A phenylalanine lies in a helix near the C-terminus of the target, an F-box domain-containing protein from Burkholderia stabilis, amid a stretch that mixes nonpolar and charged side chains. The binder is a 65-residue miniprotein. All structures and changes in binding described here are computed, and none is measured.

Target sequence: MTKPVSGVAATPASPEIAAEQPIASDTANSPPTSNLGLLANLPTEIVRKIGQAVDPRSAIALAGVSQYFRAGLSNEREAATISERDAKRVKTAEDFQATLERIQQLPASLQGAPLAALGKRIRFLPEADRTAQFDKACETTEKLPAEHHGVPLGEIVRNIAYLPEADRTARFDRIFAAAENLPAEHRGASMAGLGRNIYFLPDADLEVRFGRLQQALAPAGGS

Starting binder: MTKKEKNKEELFEDLYIFFKLYDKLGREPDKELMKKGFSYPGLSDEEFKEIYDKAEEKALKEKKK

Structure prediction before any mutation:
């Protein structure tokens, strides 16, 4: 008659706990010290909210300071910083698409900086791939709330000169329409990108779009 | 590079491209619109004018053969 050990301390909500018992996660990451203080007693959700209140670089620094913060800080801000770093290195359409897919897994408020960084890389892709990836970057950006469109669209549109000439005008118009629909406080980056790159449209397409851009850059009401 | 230096470089590029655009379209530059359209916080009116004049000069030199 033995009931000596009912020491199944694991009452996990998820079966993944059994899969996490592999050697890699448990021994190297255990904090060796007892300096657990107030932070050690906070629920994981609260620790995560603290990490979300800081910028992404601070979240990485915090994760490096204490392993107790790792569970609360590890996901969203660290992933956004990694995605931005990865975006800056993209040279192929495959890496562009993979990075874009990773960016889409971030909270909407964290996607803007990685998207902008990735948008800068379109011109470094093989020419045959630039238009397709330009379009995918626009699609991803347009799925975000409008307050997050301006900066990524502004960086994406800077690649107009690096697209085949036949592809430029439609992409310019797409971003212009998106920028015109932004609240005024969020238009600046997109309109700057449009203004810098209208010069590279085919000559036949310039006059109408330049007039439209001048009106968009004028003060509201103007008079 | 400082934020102010970055803003100056971006302003120069924006203005220079617009001068080339006006030339391509055969139109006179609209200086009032360009000043309002490319406002950069932290630059004085004098700093803006200096950059504006430099961008105009570069565009004019390229227009001459």
């Amino acid at each position: 008659m033995t009931k000596p050990v009912s020491g199944v301390a694991a009452t996990p909500a998820s079966p993944e706990i059994a899969a996490e018992q592999p050697i890699a996660s448990d021994t190297a990451n255990s904090p060796p010290t007892s300096n657990l203080g107030l932070l050690a007693n906070l629920p994981t959700e609260i620790v995560r909210k603290i990490g979300q209140a800081v910028d992404p670089r601070s979240a990485i620094a915090l994760a490096g300071v204490s392993q107790y913060f790792r569970a609360g800080l590890s996901n969203e801000r660290e992933a956004a910083t990694i995605s931005e770093r990865d975006a800056k290195r993209v040279k192929t359409a495959e890496d562009f698409q993979a990075t874009l897919e990773r960016i889409q897994q971030l909270p909407a408020s964290l996607q803007g900086a990685p998207l902008a960084a990735l948008g800068k890389r379109i011109r470094f892709l093989p020419e045959a791939d630039r238009t397709a990836q330009f379009d995918k970057a626009c699609e991803t950006t347009e799925k975000l709330p409008a307050e997050h469109h301006g900066v990524p669209l502004g960086e994406i549109v800077r690649n107009i000169a690096y697209l085949p000439e036949a592809d430029r005008t439609a992409r310019f118009d797409r971003i212009f329409a998106a920028a015109e629909n932004l609240p005024a406080e969020h238009r600046g980056a997109s309109m700057a990108g449009l203004g810098r790159n209208i010069y590279f449209l085919p000559d036949a397409d310039l006059e109408v779009r330049f007039g439209r851009l001048q009106q968009a850059l004028a003060p509201a009401g103007g008079s | 590079m400082t934020k102010k230096e970055k803003n100056k470089e971006e302003l120069f590029e924006d203005l220079y491209i617009f001068f080339k655009l006006y030339d391509k379209l055969g139109r006179e530059p609209d200086k009032e619109l360009m000043k309002k359209g490319f406002s950069y916080p932290g630059l004085s009116d004098e700093e803006f004018k200096e950059i504006y004049d430099k961008a105009e000069e570069k565009a004019l030199k390229e227009k001459k053969k």

Each mutant is built from, and compared with, the best design so far, called the incumbent. The first incumbent is the starting binder, which cannot be placed reliably on the target. Below, residues numbered above 65 always belong to the target.

## Mutant 1: positions 17, 20 and 27

Should the binder change isoleucine 17 to leucine, lysine 20 to glutamate and arginine 27 to leucine, the target is predicted to be held more weakly. The replacements make the first helix and following loop less positive, but neither design docks reliably, so contacts offer no explanation. All are discarded.

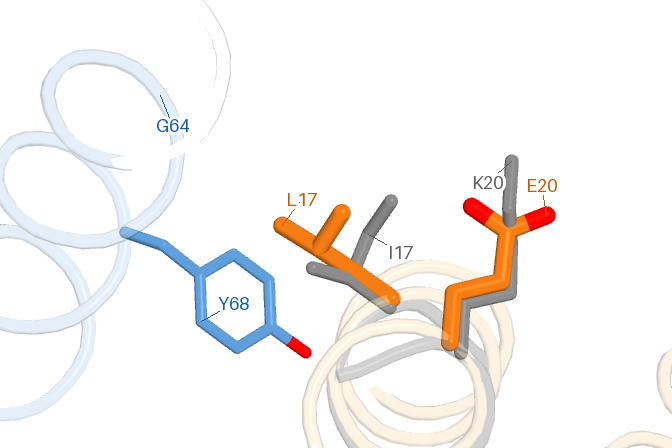
Isoleucine 17 to leucine and lysine 20 to glutamate near target Gly64 and Tyr68, with the old binder overlaid on the new pose, old side chains gray, new ones orange and target residues blue. Throughout, dashed lines are the polar contacts of just the one model drawn; only those that persist from model to model count as bonds in the text.

## Mutant 2: positions 9 and 14

With glutamate 9 to lysine and aspartate 14 to tryptophan, modelled binding underperforms the incumbent. The first helix trades two acids for a base and a bulky ring. Placement remains uncertain, leaving the loss unexplained, and the pair is dropped.

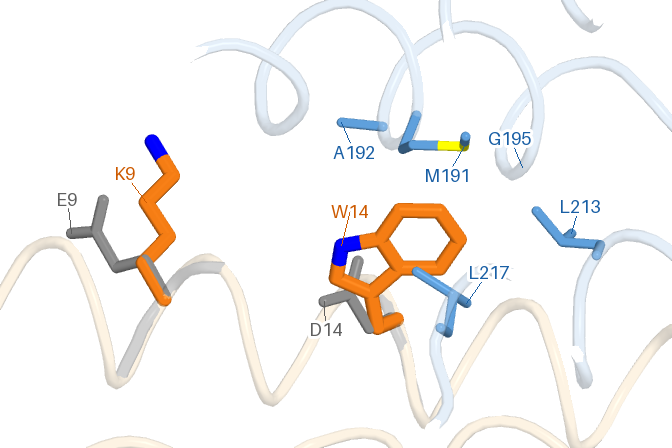
Aspartate 14 to tryptophan and glutamate 9 to lysine, old binder overlaid on the new pose, with target Met191, Ala192, Leu213 and Leu217.

## Mutant 3: positions 20 and 24

For lysine 20 to methionine with lysine 24 to isoleucine, affinity is estimated to be lower than the incumbent's. Making this side of the first helix more hydrophobic yields no dependable interface, and both lysines stay.

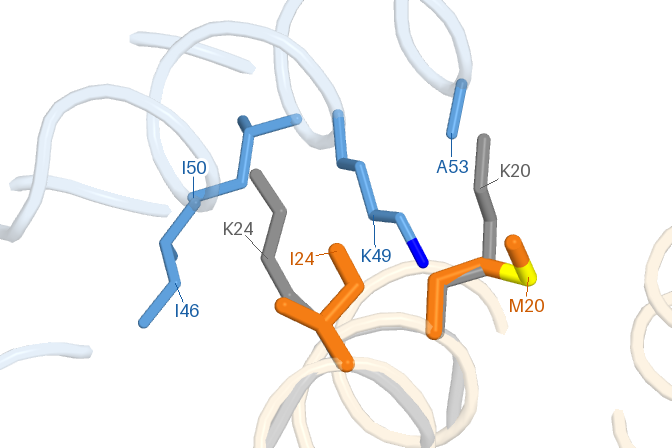
Lysine 24 to isoleucine and lysine 20 to methionine, old binder overlaid on the new pose, with target Ile46, Lys49, Ile50 and Ala53.

## Mutant 4: position 10

When glutamate 10 to methionine is assessed, the binder is predicted to perform much like the incumbent. Removing this charge from the first helix leaves the docking unresolved, and the glutamate is retained.

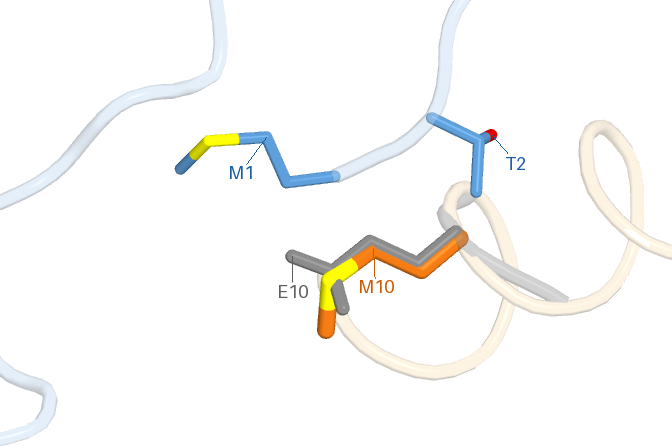
Glutamate 10 to methionine, old binder overlaid on the new pose, with target Met1 and Thr2.

## Mutant 5: positions 20 and 25

For lysine 20 to arginine with leucine 25 to isoleucine, the computed verdict is destabilizing for binding. Both replacements are conservative, but there are no trustworthy contacts to account for the decline. Neither is kept.

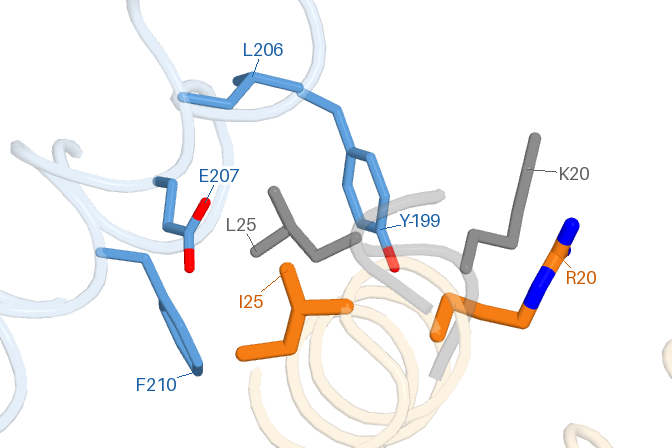
Leucine 25 to isoleucine and lysine 20 to arginine, with target Tyr199, Leu206, Glu207 and Phe210.

## Mutant 6: position 21

Introducing leucine 21 to valine raises predicted affinity greatly. The binder now has a well-defined position, with Val21 on its first helix resting against target Tyr199, Leu206 and Phe210. This nonpolar patch suits a hydrocarbon side chain. The smaller valine may let the helix settle in this particular sequence, though the parent offers no reliable contacts for comparison. This mutant becomes the incumbent.

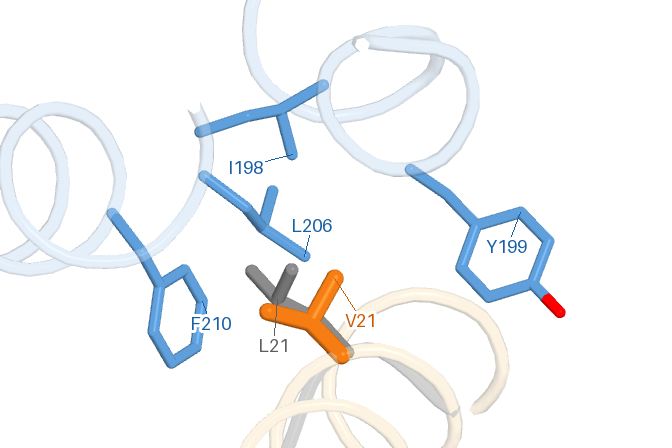
Leucine 21 to valine, old binder overlaid on the new pose, with target Ile198, Tyr199, Leu206 and Phe210.

## Mutant 7: positions 6, 10 and 18

Should lysine 6 to asparagine, glutamate 10 to aspartate and phenylalanine 18 to arginine be adopted, the target is expected to be held less tightly. Position 6 stays clear of the interface, while Asp10 turns a glancing contact with Arg196 into a salt bridge. Phe18, however, lies across Gly195, Phe210, Leu213, Gln214 and Leu217, and arginine retains only Phe210. The binder also moves, its Arg27 losing packing against Glu207 and its Gly37 gaining a backbone hydrogen bond to Leu217. Putting a charge on a largely nonpolar surface is the likeliest cost, although it is not tested alone. The incumbent stands.

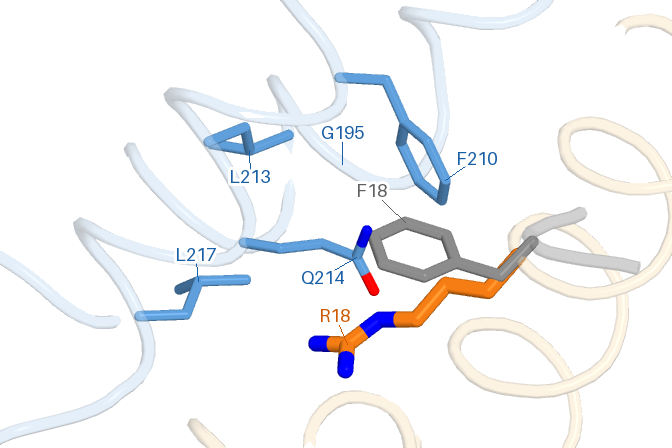
Phenylalanine 18 to arginine, with target Gly195, Phe210, Leu213, Gln214 and Leu217.

## Mutant 8: positions 38 and 41

With phenylalanine 38 to tyrosine and proline 41 to tyrosine, predicted binding outperforms the incumbent. Both sit in the second helix. Tyr38 preserves the ring's contact with Leu217, and Tyr41 grazes Arg196, where proline had no consistent partner. The added reach or the removal of proline from a helix may help, but such small contact changes do not settle the cause. Both tyrosines are carried forward.

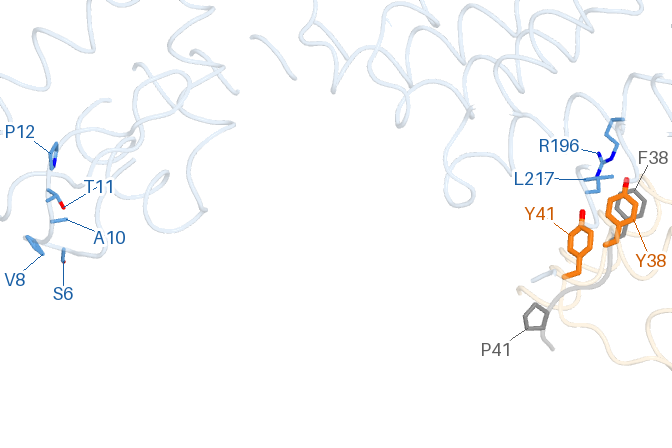
Phenylalanine 38 to tyrosine and proline 41 to tyrosine, with target Arg196, Leu217 and N-terminal residues including Val8 and Pro12.

## Mutant 9: positions 27 and 33

For arginine 27 to lysine with leucine 33 to phenylalanine, affinity is estimated to be far below the incumbent's. Lys27 maintains the loop's salt bridge to Glu207. In the second helix, Phe33 extends leucine's contact with Gln214 to Leu217 and Ala218, but binder Phe18 loses Gln214, Tyr38 loses Leu217, and Lys36 slides from Ala218 to Pro219. The ring may displace its neighbours in this setting, or lysine may be a poor substitute for arginine. The pair is rejected.

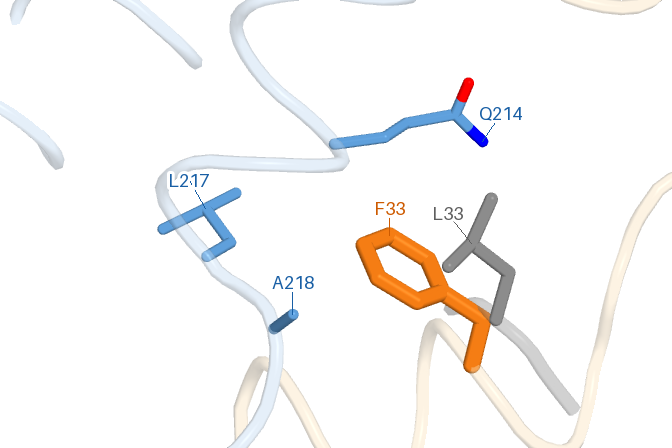
Leucine 33 to phenylalanine, with target Gln214, Leu217 and Ala218.

## Mutant 10: position 20

When lysine 20 to histidine is assessed, the binder falls far short of the incumbent in modelled binding. Either side chain lies against Tyr199, but with histidine the binder's Lys24, a helical turn away, no longer leans on Asp203. Lysine's flexible chain and terminal charge may suit this aromatic and acidic edge better than a short, mostly neutral ring, though the contact change is small for so large a loss. Lys20 stays.

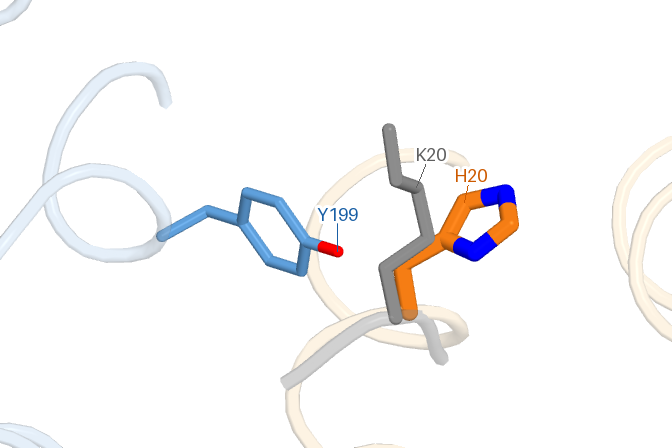
Lysine 20 to histidine, with target Tyr199.

## Mutant 11: positions 25 and 34

For leucine 25 to phenylalanine with methionine 34 to histidine, the predicted verdict is strongly destabilizing for binding. In the incumbent, Leu25 fits against Leu206, Glu207 and Phe210, while Met34 only brushes Gln214. The mutant can no longer be placed reliably. A ring may be too large at position 25, or histidine may disturb the second helix. Neither is adopted.

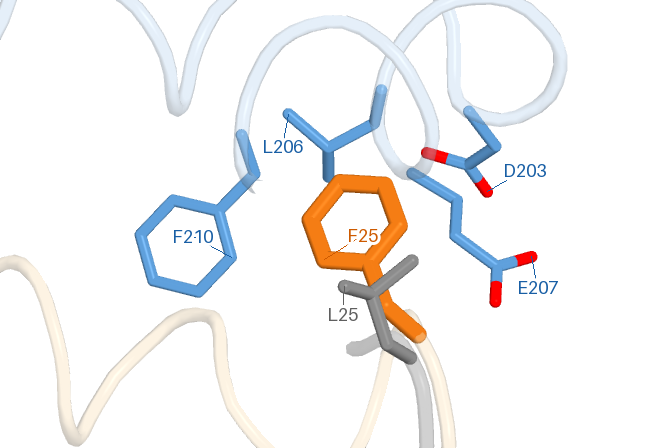
Leucine 25 to phenylalanine, mutant overlaid on the earlier pose, with target Asp203, Leu206, Glu207 and Phe210.

## Mutant 12: positions 13, 18 and 38

Introducing glutamate 13 to methionine, phenylalanine 18 to tyrosine and tyrosine 38 to glutamate lowers computed affinity sharply. The docking becomes uncertain, so the contacts of Glu13 with Arg196, Phe18 with the patch around Phe210, and Tyr38 with Leu217 have no clear successors. A hydroxyl at 18 and a carboxylate at 38 plausibly sit badly on nonpolar surfaces, but the effects cannot be separated. All are discarded.

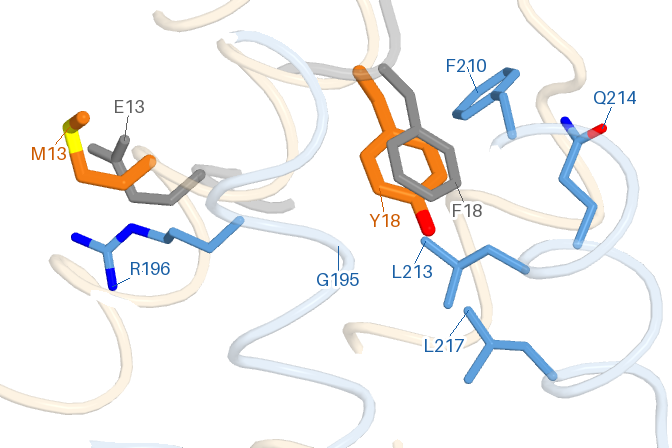
Phenylalanine 18 to tyrosine and glutamate 13 to methionine, with target Gly195, Arg196, Phe210, Leu213 and Leu217.

## Mutant 13: position 39

Should serine 39 to glutamine be adopted, the target is predicted to be held far more weakly. The serine, in the second helix, has no lasting partner on the target. Glutamine reaches Pro219, as now does binder Tyr40, while Glu10 loses a hydrogen bond with Arg196. The new contacts with a loop may come at the expense of better seating on the helices. Ser39 is retained.

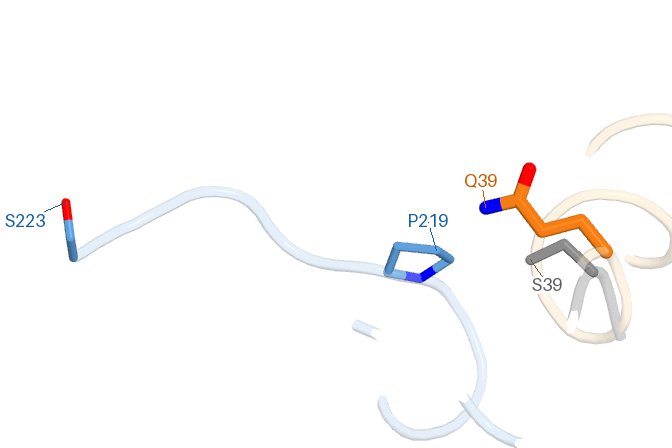
Serine 39 to glutamine, with target Pro219 and Ser223.

## Mutant 14: positions 21, 33 and 37

With valine 21 to leucine, leucine 33 to phenylalanine and glycine 37 to valine, predicted binding outperforms the incumbent. Leu21 keeps Tyr199 and Phe210 and exchanges Leu206 for Ile198. Phe33 spreads from Gln214 onto Phe210, Leu213 and Leu217. Val37 sits against Leu213 and Leu217, where glycine only skimmed Leu217 and Ala218. The binder reseats itself, so that Glu10 and Glu13 give up their close contacts with Arg196, and Glu10 pairs with Arg158 despite the nearby negative charge of Glu155.

Fuller coverage of the nonpolar surface probably explains the gain, though no single replacement can be credited. Leu21 belongs to the poorly docked starting binder and Phe33 to a rejected mutant, so their value appears to depend on their neighbours. All three are carried forward.

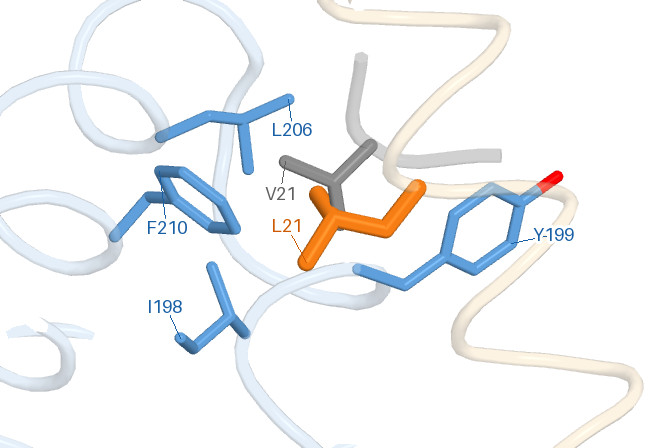
Valine 21 to leucine, with target Ile198, Tyr199, Leu206 and Phe210.

## Mutant 15: positions 13, 14 and 24

For glutamate 13 to tyrosine, aspartate 14 to glutamine and lysine 24 to histidine, affinity is estimated to be much lower than the incumbent's. Glu13 only grazes Arg196, but Asp14 forms salt bridges to Arg158 and Arg196, and Lys24 pairs with Asp203 while lying along Tyr199 and Leu206. The mutant has no dependable placement. Losing charge pairs at both ends of the helix's contact face is a reasonable explanation, and the incumbent remains.

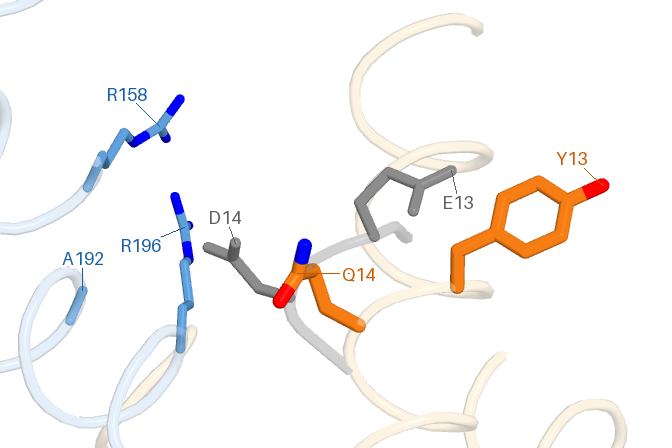
Aspartate 14 to glutamine and glutamate 13 to tyrosine, with target Arg158, Ala192 and Arg196.

## What the target favors

The best design is mutant 14, which has a confidently modelled interface and is predicted to bind far better than the starting binder. It differs from the start by Phe33, Val37, Tyr38 and Tyr41, with position 21 back at leucine.

Final binder: MTKKEKNKEELFEDLYIFFKLYDKLGREPDKEFMKKVYSYYGLSDEEFKEIYDKAEEKALKEKKK

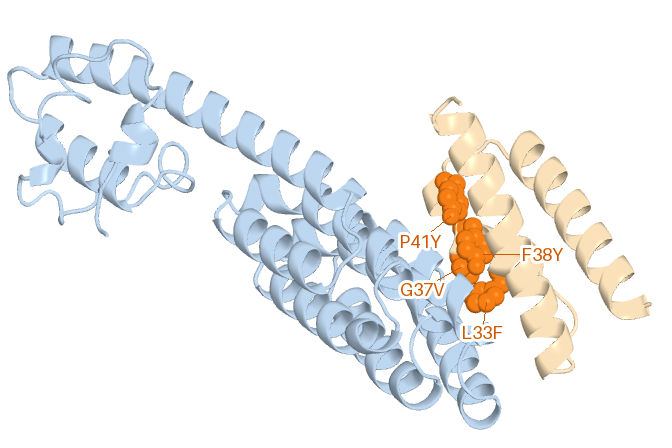
The whole final complex, with the target pale blue, the binder pale orange and side chains that differ from the start as orange spheres.

The predictions favor a hydrophobic face covering target Tyr199, Phe210, Leu213 and Leu217. The binder supplies phenylalanines at 18 and 33, aliphatic side chains at 17, 21, 25 and 37, and Tyr22 against Phe210. Around this core they favor complementary charges: acids at 10 and 14 for the Arg158 and Arg196 pair, Lys24 for Asp203 and Arg27 for Glu207, with Lys20 lying along Tyr199. The second helix adds tyrosines, with Tyr38 now touching Ala192 and hydrogen-bonding to the Arg196 backbone, Tyr40 resting on Gly188 and Ala189, and Tyr41 hydrogen-bonding to Arg158.

The predictions argue most directly against histidine at 20 and glutamine at 39. On the weaker evidence of combined replacements, they also disfavor added polarity at 18, an acid at 38, a ring at 25 and loss of the charges at 14 and 24. Side-chain size at 21 and 33 is best judged together with the surrounding residues.